The target is the DUF3710 domain-containing protein of Mycetocola reblochoni.

Target sequence: MDADDVTDALAPKSDQLTFAHVESGPMEVTLARVEQAKISVSETQLIIHFMEFPGQPLKPGKIISRVIAKVWGKQAREWIGRRMRLYGDPSIKYGGKAVGGVRLSHMSGLEAPRIVEVSAGAGTRARVPLEPLDDPTQPHLSAFAAAASLPELQEAWQAAAAAGVTGNPTVIAAKDKRKDELQEVAEG

Starting minibinder: MSEREEKMVAGLVAQMIQMLSYGIDPLTAKKIILKKGKKKLSEKEAREKLEEELDKLVALAKRPF

All structures and binding outcomes described here are computed predictions, not measurements.

The first mutant carries L12V in the binder's first helix, where Leu12 rests against the target's Ser24. It underperforms the reference, here the starting design, by a wide margin in silico. No reliable pose is found. Valine is shorter and branches next to the backbone, so it may both fall short of Ser24 and weaken the helix.

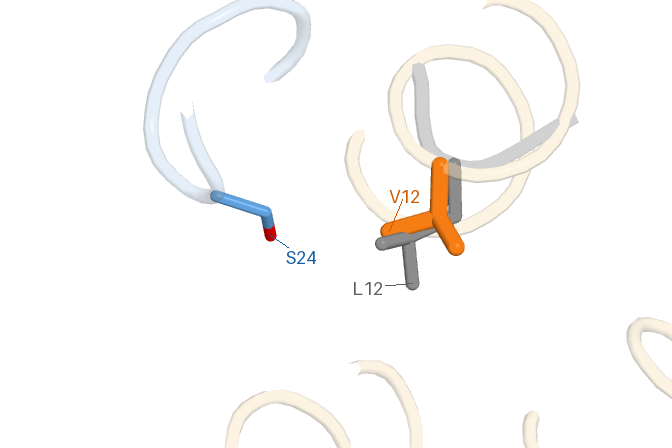
L12V beside target Ser24, overlaid on the reference pose, with the old side chain in gray, the new one in orange and target residues in blue. Only one of the repeated predictions is pictured each time, with dashes for its possible hydrogen bonds; some don't hold up in repeat predictions, and the text doesn't count them.

K7G removes a side chain in the same helix that lies against the target's Ala20 and His21. In silico, this mutant underperforms the reference, and its placement is uncertain. Lysine's long hydrocarbon stem is a useful packing surface, and glycine probably gives that up while making the helix more flexible.

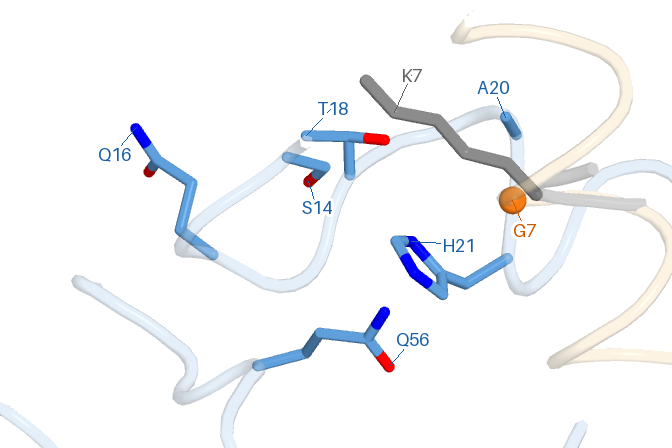
K7G with target Ser14, Ala20 and His21.

Further along that helix, L20G replaces a leucine that covers Gly167 and Asn168 in a target loop. The mutant underperforms badly in silico, with no dependable binding mode. A glycine in the target leaves its backbone open to a bulky neighbor, and removing the binder's leucine likely leaves that patch bare.

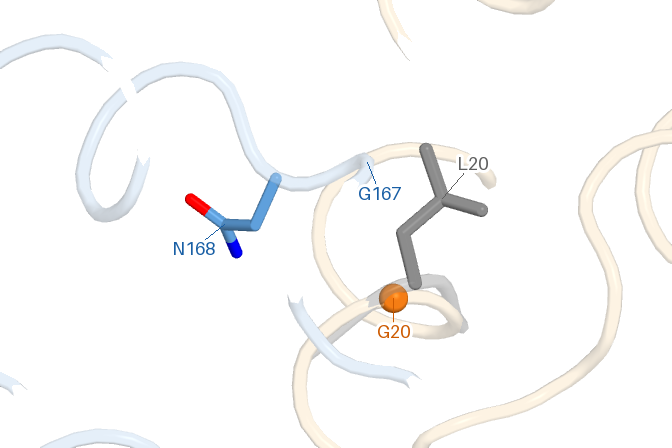
L20G near target Gly167 and Asn168, overlaid on the reference pose.

Q15L changes a first-helix glutamine that only grazes the target's Ser24, Gly25 and Pro26. Compared with the reference, it underperforms heavily in silico. The model cannot place it with confidence, and such light contacts do not explain so large a loss. Possibly the backbone of this loop suits a polar amide better than a side chain unable to form hydrogen bonds.

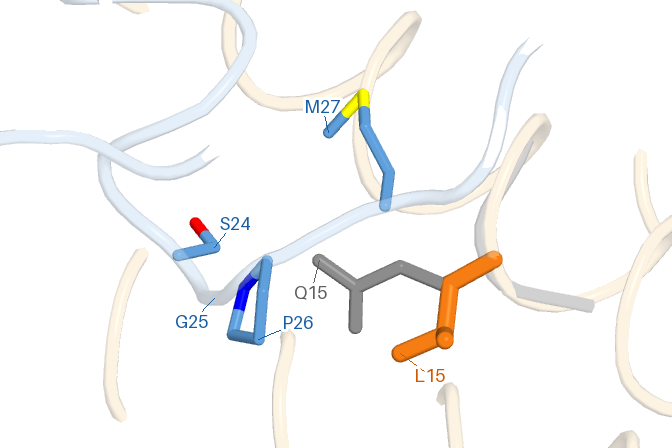
Q15L against target Ser24, Gly25, Pro26 and Met27, overlaid on the reference pose.

G11S adds a small polar side chain where the first helix just brushes the target's His21, Met27 and Phe53. The result is a mutant that underperforms severely in silico and has no trustworthy pose. Glycine may let the helix approach closely here, leaving little room for any side chain.

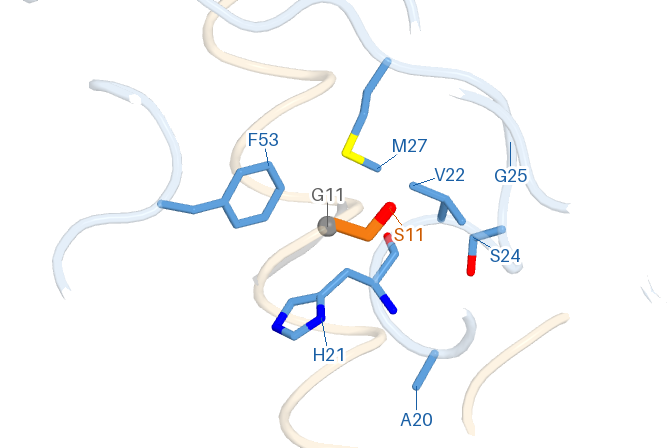
G11S among target His21, Met27 and Phe53, overlaid on the reference pose.

One helical turn later, the binder's Ala14 sits on the target's Phe53, and A14D puts a carboxylate there. This mutant underperforms the reference by a long way in silico. No convincing complex emerges. A charge pressed against an aromatic ring would lose water without gaining a partner, and the target's nearby Glu52 may also repel it.

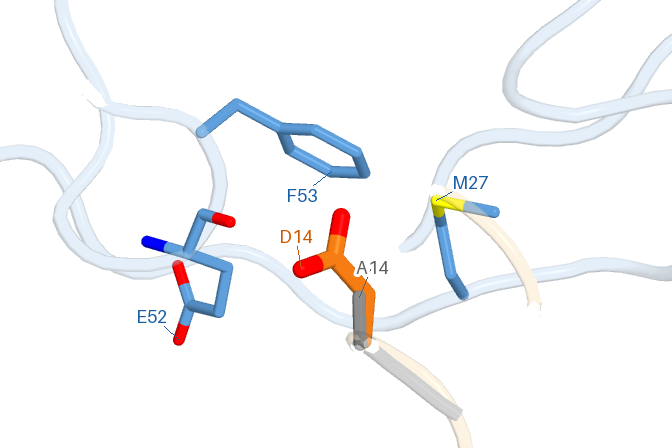
A14D near target Met27, Glu52 and Phe53, overlaid on the reference pose.

G11W returns to the binder glycine that skims the target's His21, Met27 and Phe53, this time with the largest side chain. It underperforms in silico, again without a settled pose. Both replacements are consistent with a tight approach that favors glycine, although crowding alone cannot explain why tryptophan costs less than serine.

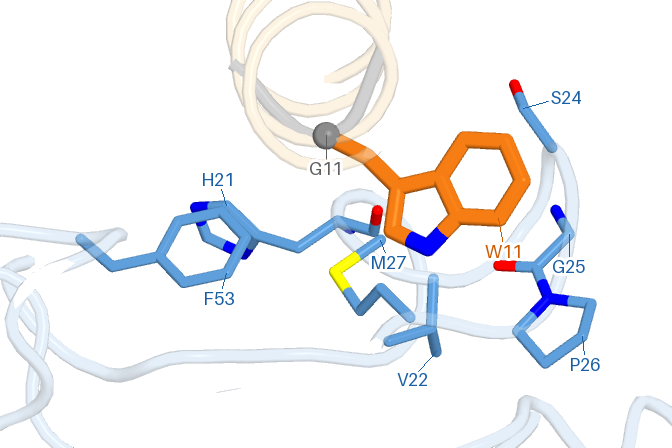
G11W among target His21, Met27 and Phe53, overlaid on the reference pose.

In Y22I, the residue replaced is a first-helix tyrosine that hydrogen bonds to the target's Glu28 and packs against both Glu28 and Pro136. The computed outcome is that the mutant greatly underperforms the reference. Its binding mode is unresolved. Isoleucine offers neither a donor for the carboxylate nor a flat ring for the proline, and either loss could matter.

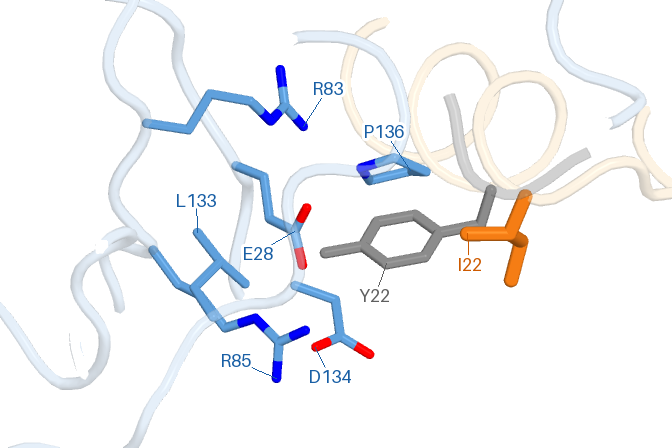
Y22I with target Glu28, Arg83 and Pro136.

K7V puts a short, branched side chain in place of the binder lysine that lies along the target's Ala20 and His21. In silico it underperforms sharply, and no pose is well supported. Since glycine also loses ground here, lysine's reach or charge probably matters, and a little hydrophobic bulk does not replace it.

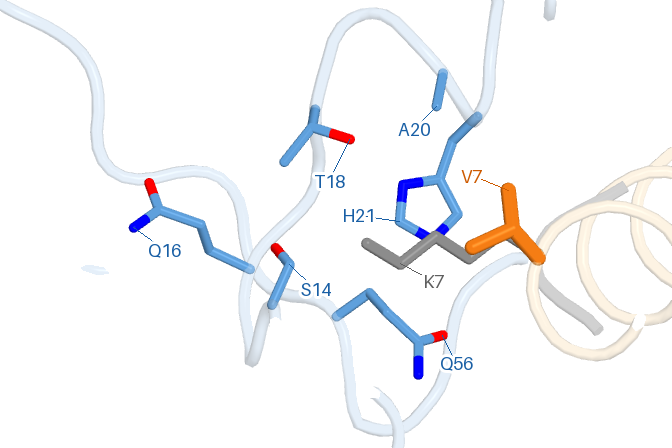
K7V with target Ser14, Ala20 and His21.

Near the binder's N-terminus, Arg4 forms a salt bridge with the target's Glu23, and R4N exchanges it for a neutral amide. The mutant underperforms by a large margin in silico. It cannot be placed reliably. Asparagine is uncharged and much shorter, so the likely cause is loss of the ion pair that holds this end of the helix.

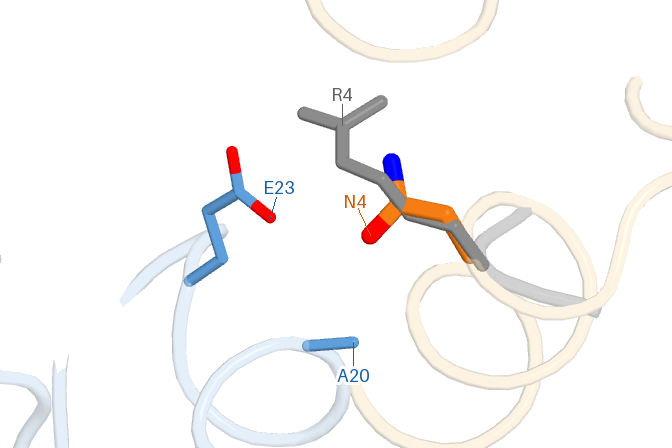
R4N near target Ala20 and Glu23, overlaid on the reference pose.

F65A trims the binder's C-terminal residue. Phe65 nestles among the target's helical residues Leu153, Gln154, Trp157, Lys175 and Lys179, and its backbone hydrogen bonds to the lysines. Against the reference, this mutant underperforms drastically in silico and yields no credible pose. Alanine retains the backbone groups, which suggests that the ring filling this largely hydrophobic pocket is what anchors the tail.

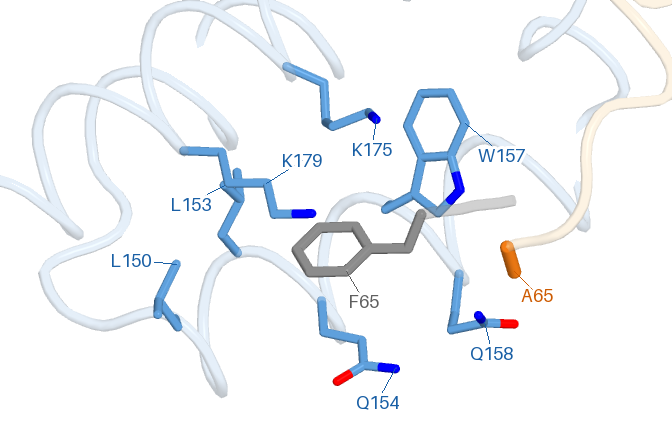
F65A among target Leu153, Gln154, Trp157, Lys175 and Lys179, overlaid on the reference pose.

I17W enlarges a first-helix residue whose packing partner is the target's Pro169. In silico, the mutant outperforms the reference by a wide margin. Trp17 keeps Pro169 and also reaches the target's Met51 and Glu52, while its backbone hydrogen bonds to Asn168. The broad indole seems to fill space that isoleucine leaves empty, bridging separate loops of the target. This mutant becomes the reference.

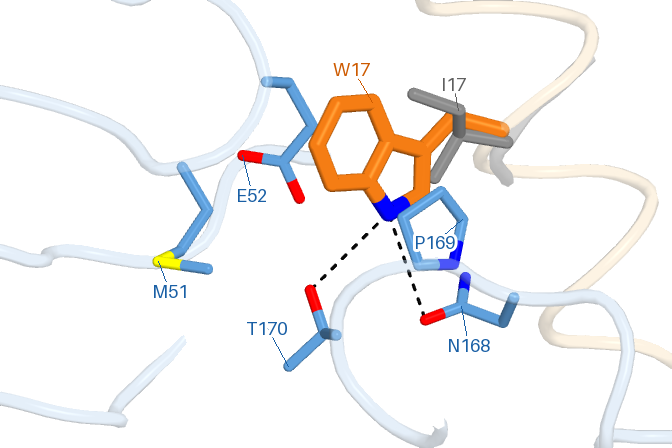
I17W with target Met51, Glu52, Asn168 and Pro169.

K7R keeps the positive charge of the binder's Lys7, which in the new reference touches the target's Ser14, Ala20 and His21. This mutant underperforms in silico, so lysine stays. Arginine meets the same residues, and the contacts therefore do not explain the loss. Taken with glycine and valine, it suggests that the site prefers lysine's slim, flexible shape and that charge alone is not enough.

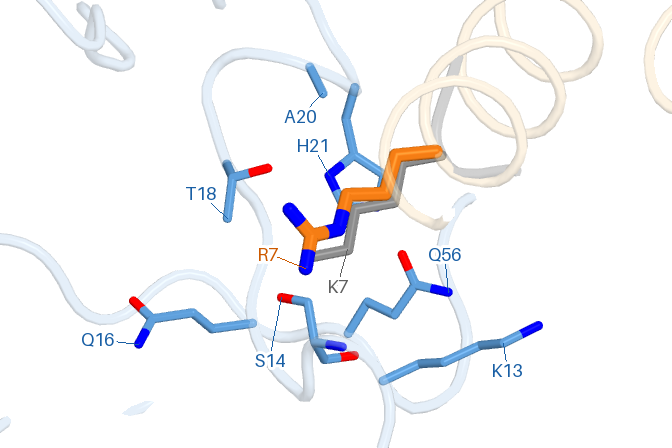
K7R with target Ser14, Ala20 and His21.

Y22F removes only the hydroxyl from the binder's Tyr22, which still hydrogen bonds to the target's Glu28 and leans on Glu28 and Pro136. The mutant falls far behind, underperforming the Trp17 reference in silico. No firm pose is obtained. With the ring preserved, the missing hydrogen bond is the likeliest cause, a loss that isoleucine shares.

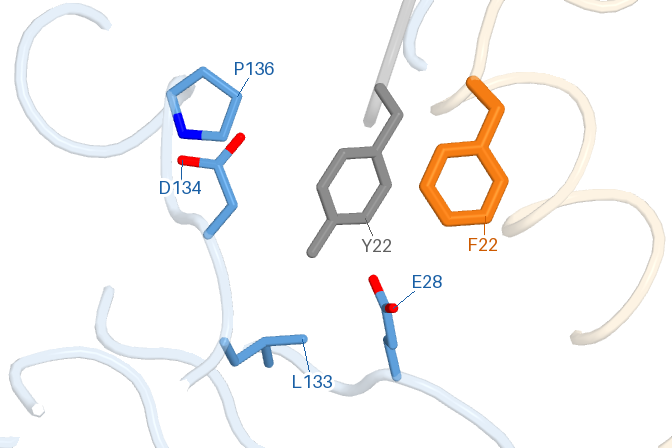
Y22F with target Glu28, Asp134 and Pro136.

Y22H puts a smaller, polar ring in place of the same tyrosine, the binder's hydrogen-bonding partner for target Glu28 and a packing partner for Pro136. It outperforms the reference in silico and is carried forward. His22 preserves both the hydrogen bond and the packing, and elsewhere the binder's Gln15 gains a hydrogen bond to the target's Ser24. A donor for Glu28 appears to be what separates tyrosine and histidine from phenylalanine and isoleucine. Histidine's compact ring may also let the helix settle more closely against the Ser24 loop.

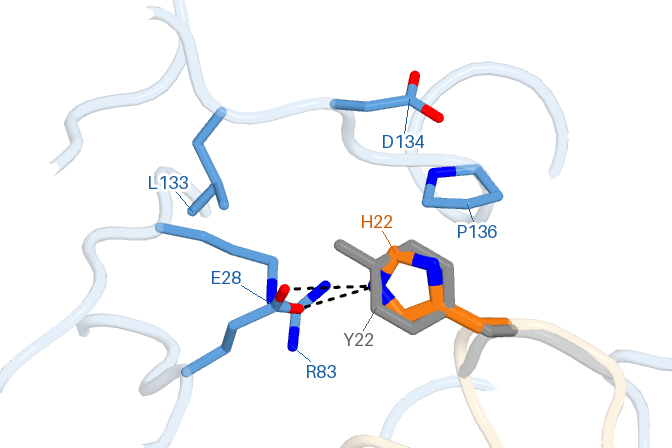
Y22H with target Glu28, Arg83 and Pro136.

The best design overall combines I17W and Y22H. It far outperforms the starting design in silico, and its interface is predicted with confidence.

Final sequence: MSEREEKMVAGLVAQMWQMLSHGIDPLTAKKIILKKGKKKLSEKEAREKLEEELDKLVALAKRPF

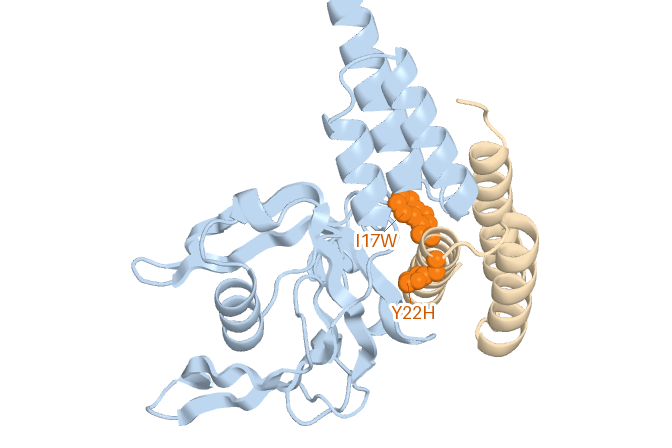
The final complex, with the target in pale blue, the binder in pale orange and the side chains that differ from the start as orange spheres.

For this target, the predictions favor a binder whose first helix carries most of the interface, backed by a C-terminal Phe65 in the pocket around the target's Trp157. They favor a large aromatic at binder position 17, spanning target Met51, Glu52 and Pro169, and a hydrogen-bonding ring at position 22 for target Glu28, with histidine ahead of tyrosine. The other preferred binder residues are Arg4 for target Glu23, Lys7 along target Ala20 and His21, Leu12 and a polar Gln15 at the Ser24 loop, and Leu20 over target Gly167 and Asn168. Where the helix passes the target's Phe53, the binder's Gly11 and Ala14 are best left small.

The predictions argue against adding a side chain at binder position 11, placing an acid at 14, using a purely hydrophobic residue at 15 or 22, shortening the side chains at 4, 7, 12, 20 or 65, and treating arginine as interchangeable with Lys7.